Target, the CRISPR-associated endoribonuclease Cas2 from Cyanophyceae: MRGVKSTFIFDSQQKSPEAITHTGQKIDVFYVVTYDIVCDRRRKKVSDLLEGYGQRVQYSVFECVLTKAQYKQLCTRMKERVNLDEDSIRFYPISDHTLGQVELWGGKDLTKPPSSTIV

Starting binder, a nanobody (VHH) of 114 residues: QVQLVESGGGLVQAEGSLRLSCLVSGDVSNYFFMGWYRQAPGKQREFVARIFRGGGINYADSVRGRFTISKDNSKKTLYLQMGSLQPEDTAVYYCRLVSRGFYWGQGTQVTVSS

The two are predicted to dock like this:
């Protein structure tokens, strides 16, 4: 059996030299998006927006992966939902090199996701 | 070290379906997301679908509604269910995992004939 599946055991899987090869996807940037929003209604609108672009990782922290166009779109839609006199939003772009250095502590759920044990 | 092994590619007629699998071996407890990318002949590799460790999902516009990404954590396997396939979906499909390291599989060929 060959051809239809690309079964390679490890020898050709290099992790660092091929961080990204797509021109559009090279601008596929990892962002940490954090917010401090006092109003419950506005906070829910912001979190609902961010669910479309990424994954909540803490109460007011999302990890998103965005092209340049998606980042611009997210910023525009975020402005429609916040009150900049009261609210604080931060967008931290994380380069691939820096992302490889991030430490993740805690999160037992990540090694044993509660919903996936049903399958 | 982490290893990614794709399978499930092949030749299929237009409007057909195919399911790709990516078996992940090694320690993946600390990852950010997994995904599928593809590269057609003469084109640059492009994003197809992504699933975050916590279950959030993104799709490229060109595949939304036709493709479904999922994972089975107990089997350490990432899936891409591809439906309503068209000739322009012909490409090598790559599994990607992003953690402390950045991992790509070697790819599996999908060919959609008209």
């Amino acid at each position: 059996m060959r051809g239809v599946k690309s079964t390679f055991i490890f020898d050709s899987q290099q992790k660092s030299p091929e961080a990204i090869t797509h021109t559009g996807q090279k601008i596929d940037v990892f962002y940490v998006v954090t917010y401090d929003i006092v109003c419950d209604r506005r906070r829910k609108k912001v979190s609902d927006l961010l669910e479309g672009y990424g994954q909540r990782v803490q109460y007011s922290v999302f990890e998103c992966v965005l092209t340049k166009a998606q980042y611009k779109q997210l910023c525009t839609r975020m402005k429609e939902r916040v009150n900049l006199d009261e609210d604080s939003i931060r967008f931290y772009p994380i380069s691939d090199h820096t992302l490889g250095q991030v430490e993740l502590w805690g999160g037992k759920d990540l090694t044993k996701p509660p919903s996936s044990t049903i399958v | 070290q982490v290893q990614l092994v794709e399978s499930g590619g092949g030749l299929v007629q237009a409007e057909g379906s195919l399911r790709l699998s990516c078996l992940v071996s090694g320690d993946v407890s600390n990852y950010f997301f997994m995904g599928w990318y593809r590269q057609a002949p003469g084109k640059q590799r492009e994003f197809v679908a992504r699933i975050f460790r916590g279950g959030g999902i993104n799709y490229a516009d060109s595949v939304r509604g036709r493709f479904t990404i999922s994972k089975d954590n107990s089997k350490k396997t990432l899936y891409l269910q591809m439906g309503s396939l068209q000739p322009e979906d012909t490409a090598v499909y790559y599994c990607r995992l992003v953690s402390r390291g950045f991992y790509w599989g070697q790819g599996t060929q999908v060919t959609v004939s008209s």

The site on Cas2 comprises strand residues F30, Q55 and E63 to L66, helical residues I27, E51 to Y53, Q70, D96, L99 and G100, and loop residues D28, G54, T67, V102, L104 and T111. Numbering is sequential along each chain and follows no antibody scheme. All structures and effects described here come from computation rather than experiment. Each step mutates the running best, initially the starting nanobody, and is compared with it.

Step 1 is N58Q in CDR2, where the asparagine only grazes target G52, Y53, G54 and V65. The predicted stability of the complex is about the same, and the mutation is not kept. The binder shifts and Q58 hydrogen-bonds to the backbone of target Y53. The longer amide evidently reaches a partner, but with no net benefit in this background.

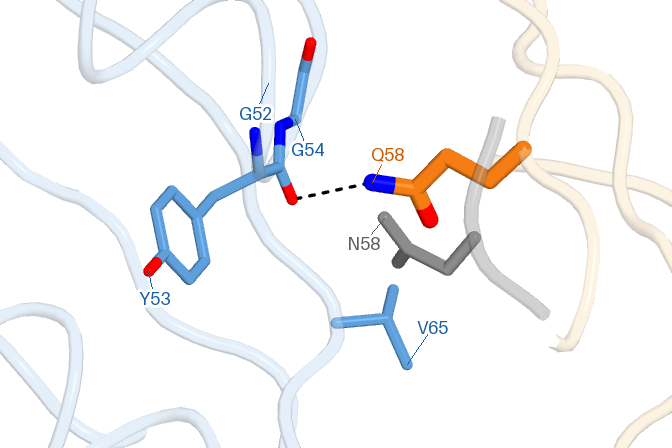
N58Q near target G52, Y53, G54 and V65, with the old side chain in gray, the new one in orange and target residues in blue. Here and below, any dashes link polar atoms that lie close in one sampled model; a bond that most other predictions lack is treated as absent in the text.

Step 2 makes S99T in CDR3, at a serine in marginal contact with target L99 and G100. This is predicted to leave stability essentially unchanged, so the starting design stands. In a shifted pose the threonine just brushes target G100, suggesting that its extra methyl group finds little to pack against.

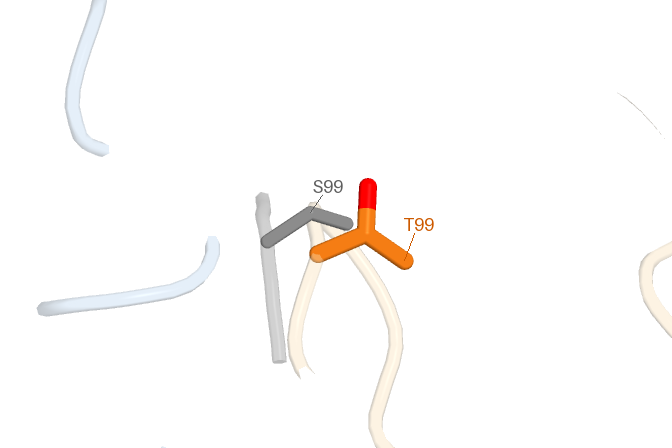
S99T, with no target residue close enough to be drawn.

In step 3, F52N replaces a CDR2 ring that lies against target G54, Q55 and V65. The mutation is predicted to destabilize the complex greatly and is discarded. No reliable pose emerges, but a small polar amide probably cannot cover the glycine and valine surface as the flat ring does.

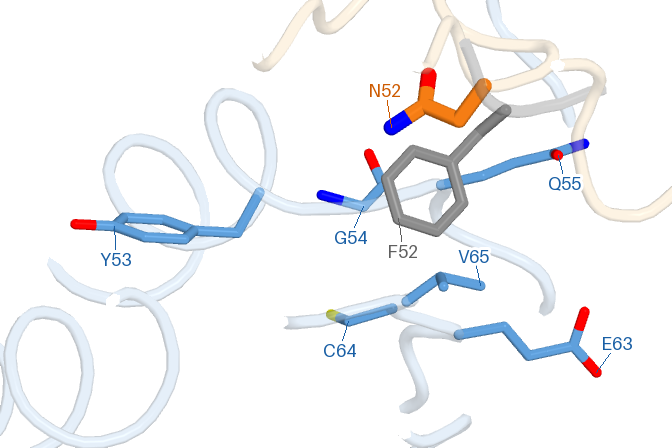
F52N beside target Y53, G54, Q55, E63, C64 and V65.

Step 4 combines N30S+F32M+F102L. In CDR1, N30 rests on target L104 and F32 on target F30, E63, L99, V102 and L104, while F102 in CDR3 covers target D96, L99 and G100. The prediction is a less stable complex, and the set is dropped. The variant cannot be placed with confidence. Removing both rings may weaken packing on this largely hydrophobic patch, although no single mutation can be blamed.

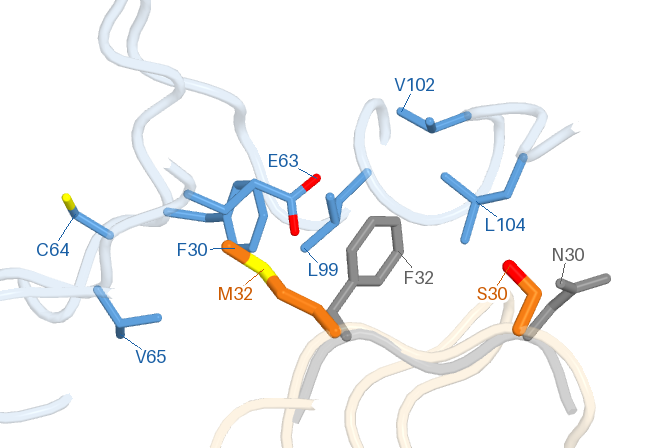
F32M and N30S, overlaid on the earlier design's pose, with target F30, E63, C64, V65, L99, V102 and L104.

Step 5, F52L, again replaces the ring on target G54, Q55 and V65. A large destabilization is predicted, and F52 stays. The pose is uncertain here too. Since leucine fares poorly as well as asparagine, hydrophobicity alone seems insufficient, and the size or flatness of the ring probably matters.

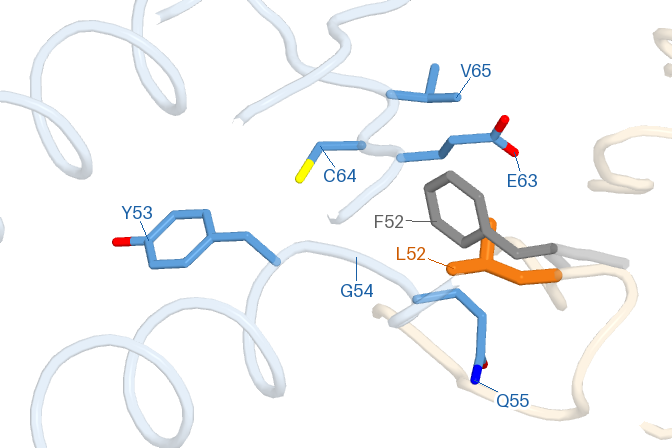
F52L beside target Y53, G54, Q55, E63, C64 and V65.

Step 6 introduces S29L+R53V+S99V, one in each CDR. Neither S29 nor R53 touches the target consistently, and S99 only skims target L99 and G100. Together the mutations are predicted to destabilize the complex strongly and are rejected. No dependable pose results, and the sparse original contacts do not explain the loss. Altered loop conformations are one possibility.

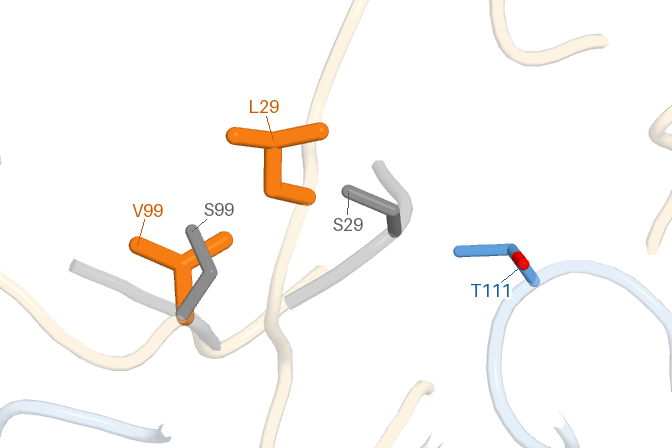
S99V and S29L, overlaid on the earlier design's pose, with target T111.

Step 7 tests R100Y at a CDR3 arginine that forms a salt bridge with target E103. The modelled complex is far less stable, so the arginine remains. The variant's position on the target is unresolved. Tyrosine lacks both the charge and the flexibility of arginine, and either may be needed beside this part of Cas2.

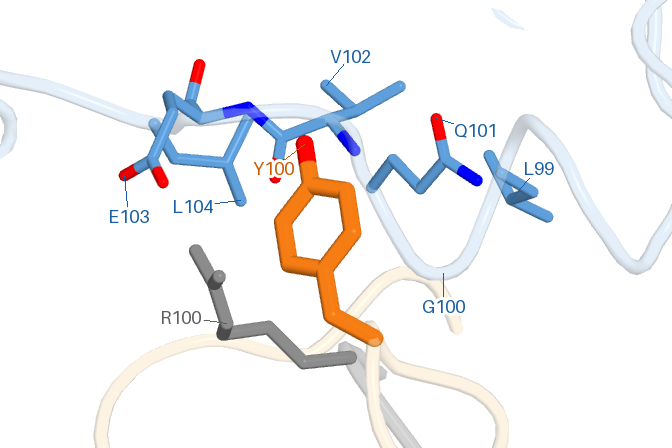
R100Y, overlaid on the earlier design's pose, with target L99, G100, Q101, V102, E103 and L104.

In step 8, G56N adds a side chain to a CDR2 glycine whose backbone hydrogen-bonds to target Q55. This is predicted to stabilize the complex, and the variant becomes the running best. The pose adjusts, the backbone bond persists, and N56 gains hydrogen bonds to the side chain of target E51 and the backbones of target E51 and G54. A short amide appears well matched to these nearby polar groups, and asparagine also tolerates many backbone conformations typical of glycine.

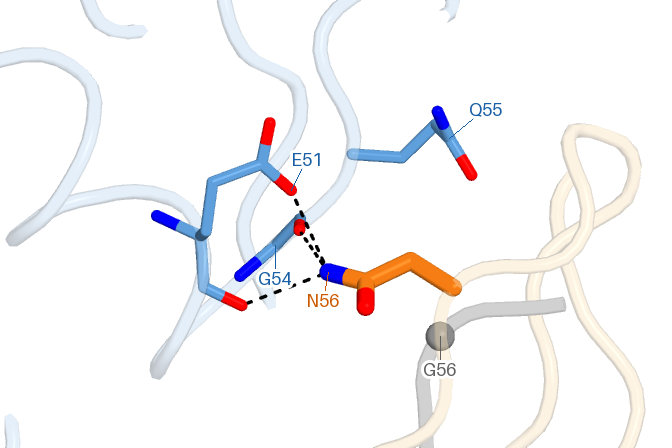
G56N with target E51, G54 and Q55.

Step 9 is R96Y, at the base of CDR3, where the arginine pairs with target D28 in a salt bridge. The complex is predicted to be greatly destabilized, and the mutation is set aside. No trustworthy pose is obtained. The likely cost is the loss of a positive partner for the aspartate, which a neutral ring cannot replace.

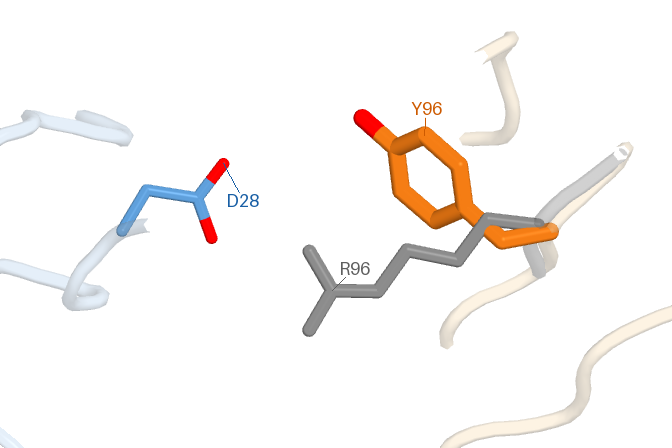
R96Y, overlaid on the earlier design's pose, with target D28.

Step 10 joins F32Y+F52Y+N58Q. Beforehand, F32 packs against target F30, E63, L99, V102 and L104, and F52 against target G54, Q55 and V65. In the running best, N58 leans on target Y53 and hydrogen-bonds to the backbone of target G52. The combination is predicted to stabilize the complex, and all three mutations are carried forward.

In the shifted pose, Y32 keeps the same neighbours except target V102, while Y52 retains its packing and adds a hydrogen bond to the backbone of target V65. Q58 stays against target Y53 and bonds to its backbone instead. Binder R50 also gains a bond to the target V65 backbone. Preserving the rings while adding polar contacts plausibly helps, but the gain cannot be assigned to one mutation, and N58Q alone was neutral in the starting design.

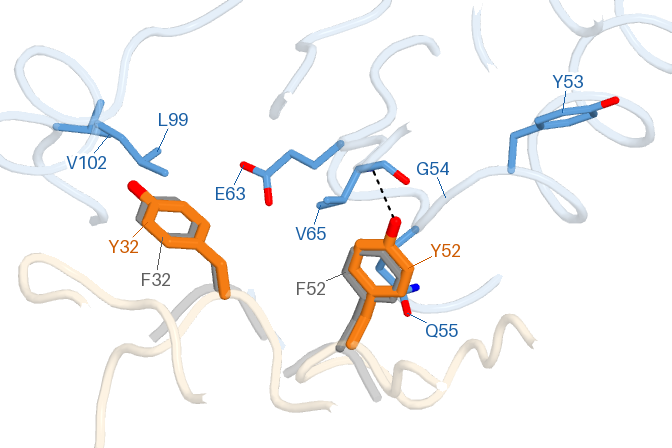
F32Y and F52Y with target Y53, G54, Q55, E63, V65, L99 and V102.

Step 11 makes Y52M, replacing the tyrosine that covers target G54, Q55 and V65 and bonds to the V65 backbone. Predicted stability falls, and Y52 is retained. As the binder moves, methionine still reaches target Q55 and V65 but loses the G54 contact and the hydrogen bond. Binder Q58 also loses its bond to target Y53. A flexible chain seems to reproduce only part of what the ring provides.

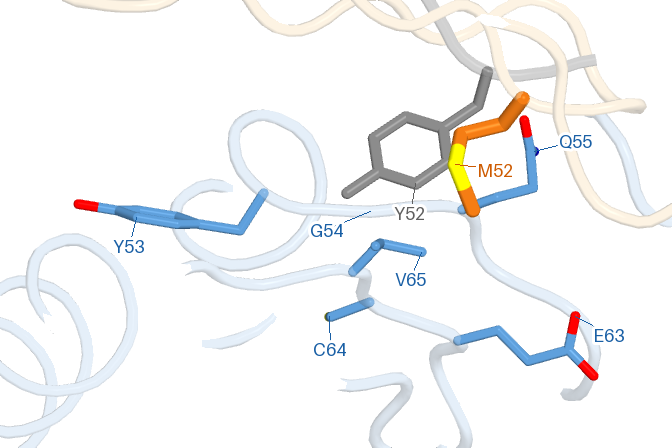
Y52M beside target Y53, G54, Q55, E63, C64 and V65.

In step 12, F33M changes a CDR1 residue that sits against target V65. It is predicted to stabilize the complex greatly, giving a new running best. M33 still contacts target V65, but the pose shifts and its neighbours rearrange. Binder Y52 trades packing on target V65 for packing on target Y53 and C64. Binder R50 gives up its salt bridge with target D28 and its packing on V65, and gains a hydrogen bond to target Q70. The slimmer, flexible methionine may let the surrounding residues settle into a better fit.

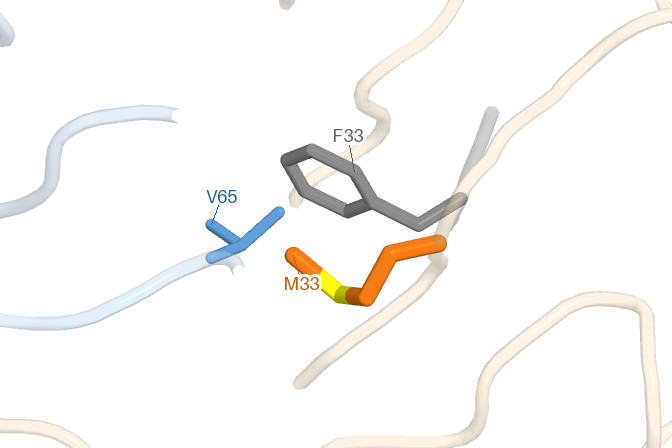
F33M with target V65.

Step 13 applies Y32F+G54E+N56S. Y32 lies on target F30, E63, L99 and L104, binder G54 lightly touches target Q55 and T111, and N56 hydrogen-bonds to target E51, G54 and Q55. Strong destabilization is predicted, and none of the mutations is adopted. The pose is unreliable. Serine may be too short to keep the asparagine's bonds, and glutamate may strain the glycine-rich turn, but these effects cannot be separated from removal of the Y32 hydroxyl.

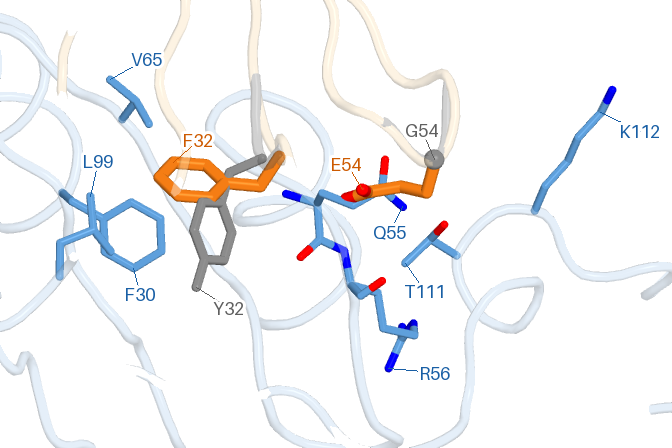
Y32F and G54E, overlaid on the earlier design's pose, with target F30, Q55, R56, V65, L99, T111 and K112.

Step 14, N56R, alters only the asparagine bonded to target E51, G54 and Q55. The mutation is predicted to destabilize the complex severely, so N56 stays. In a displaced pose, the arginine packs against target E51, forms a salt bridge with it and keeps the backbone bond to Q55. However, the bonds to the target E51 and G54 backbones disappear, as do the packing of binder Y52 on target Y53 and the bond from binder Q58 to the target E51 backbone. The new charge pair apparently cannot repay the disruption of this close polar fit.

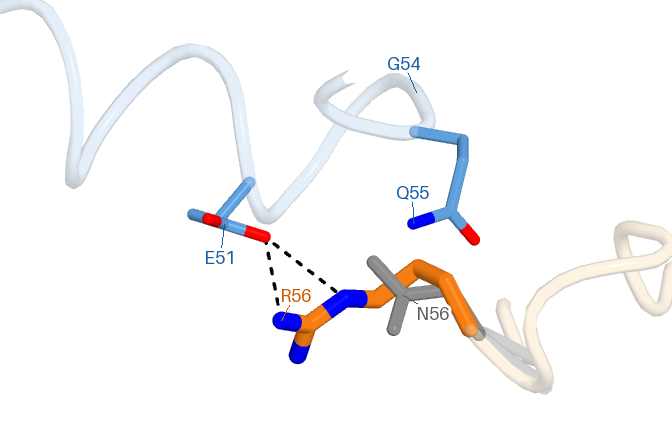
N56R with target E51, G54 and Q55.

Step 15 groups Y32F+M33K+R100N. Y32 contacts target F30, E63, L99 and L104, M33 contacts target V65, and R100 now hydrogen-bonds to the backbone of target G100, partly through its own backbone. A much less stable complex is predicted, and the running best is unchanged. No pose can be trusted. Placing a charged lysine against valine is a plausible penalty, as is shortening the arginine, though neither is isolated.

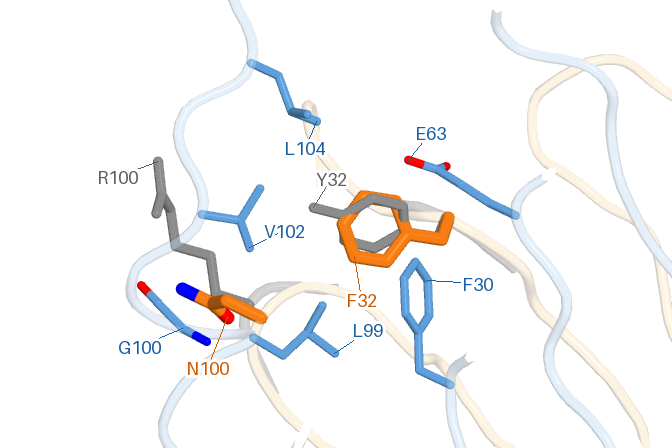
Y32F and R100N, overlaid on the earlier design's pose, with target F30, E63, L99, G100, V102 and L104.

Step 16 is R53L in CDR2, at an arginine that only grazes target T111. It is predicted to destabilize the complex greatly and is not retained. The leucine makes no consistent target contact, and with the pose shifted, binder R100 gains a bond to the backbone of target V102. These contacts do not account for the loss. Together with step 6, it suggests that R53 may contribute through its charge or by supporting the loop.

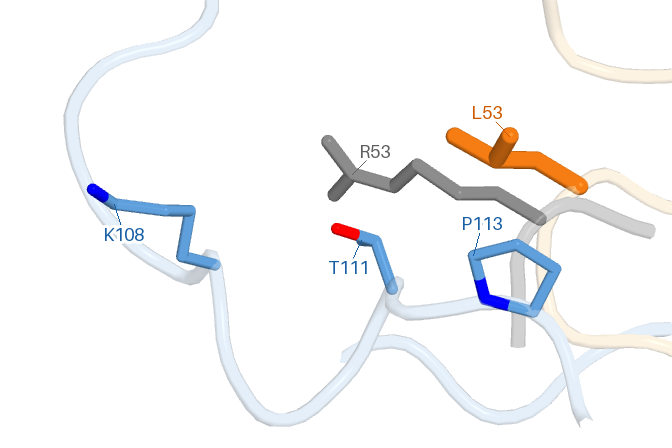
R53L with target K108, T111 and P113.

In step 17, Y32V replaces the ring spanning target F30, E63, L99 and L104. The computed effect is destabilizing, and the tyrosine is kept. Valine reaches only target F30, while the binder shifts and its R100 again picks up the target V102 backbone. The short side chain probably leaves much of the patch uncovered.

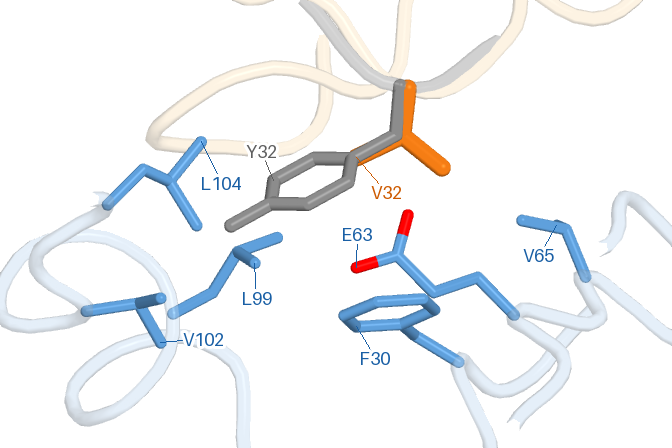
Y32V with target F30, E63, V65, L99, V102 and L104.

Step 18 makes Y52G. The tyrosine at this stage packs against target Y53, G54, Q55 and C64 and hydrogen-bonds to the backbones of target Y53 and V65. Predicted stability drops sharply, and the mutation is rejected. The variant has no well-defined pose. Glycine removes the whole side chain, and the result agrees with the other nonaromatic replacements in pointing to a need for a ring here.

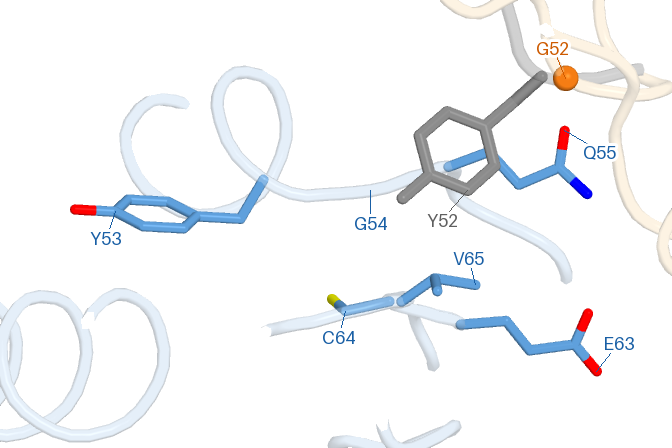
Y52G beside target Y53, G54, Q55, E63, C64 and V65.

Step 19 introduces G55R at a CDR2 glycine whose backbone hydrogen-bonds to target Q55. This is predicted to destabilize the complex strongly, and the glycine stays. The pose shifts, leaving the arginine in only faint contact with target Q55. Binder N56 loses its backbone bond to Q55 as well, and binder Y52 lifts off target Y53 and C64. A new bond from binder Q58 to the target G52 backbone does not compensate. Glycine probably permits a turn geometry or close approach that arginine prevents.

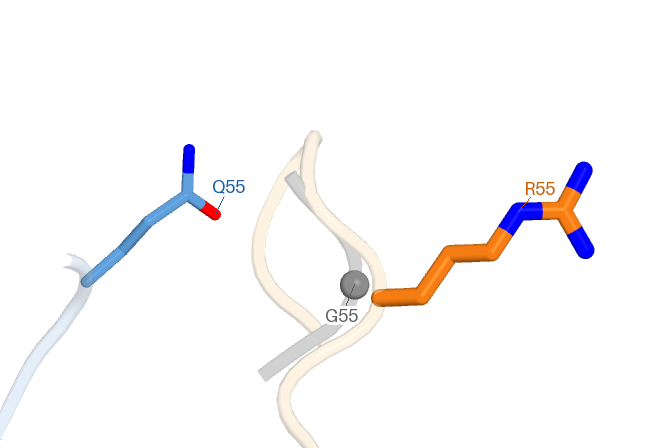
G55R with target Q55.

The best design overall is that of step 12, carrying F32Y+F33M+F52Y+G56N+N58Q. Its complex is predicted to be far more stable than the starting one, and its interface is modelled with confidence.

Final sequence: QVQLVESGGGLVQAEGSLRLSCLVSGDVSNYYMMGWYRQAPGKQREFVARIYRGGNIQYADSVRGRFTISKDNSKKTLYLQMGSLQPEDTAVYYCRLVSRGFYWGQGTQVTVSS

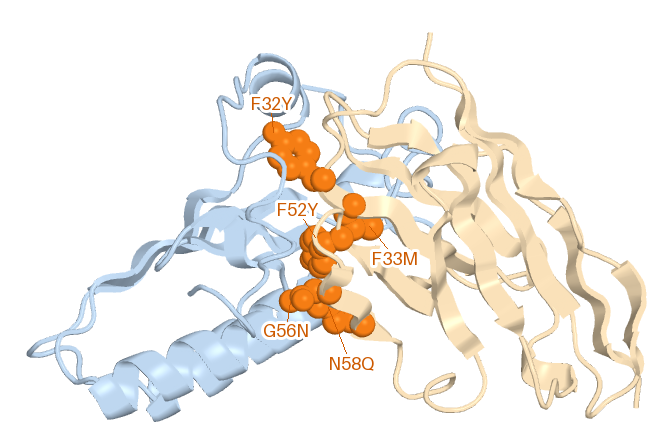
The final complex, with the target in pale blue, the binder in pale orange and side chains that differ from the start as orange spheres.

For this target, the predictions favor a CDR2 fitted closely against Cas2 residues E51 to Q55 and the strand bearing V65. That fit uses an aromatic ring at binder position 52, tyrosine in the best design, with glycine at 55 and the short amide of asparagine at 56. Glutamine at 58 adds packing and a backbone hydrogen bond, though it shows no benefit alone. In CDR1, the predictions favor a large aromatic residue at 32 over target F30, E63, L99 and L104, and flexible, nonpolar methionine rather than phenylalanine at 33 against target V65.

Arginine is favored at binder position 96 opposite target D28, at 100 beside target G100, and at 53 despite its slight contact. Binder F102 on target D96 and L99, R50 on target V65 and Q70, and framework contacts with target I27, D28 and Q70 further extend the modelled interface, but are not tested individually. The changes to avoid, according to the predictions, are nonaromatic residues at binder position 52, a small side chain at 32, bulky arginine at 55 or 56, and replacement of R53, R96 or R100 with uncharged hydrophobic or aromatic residues.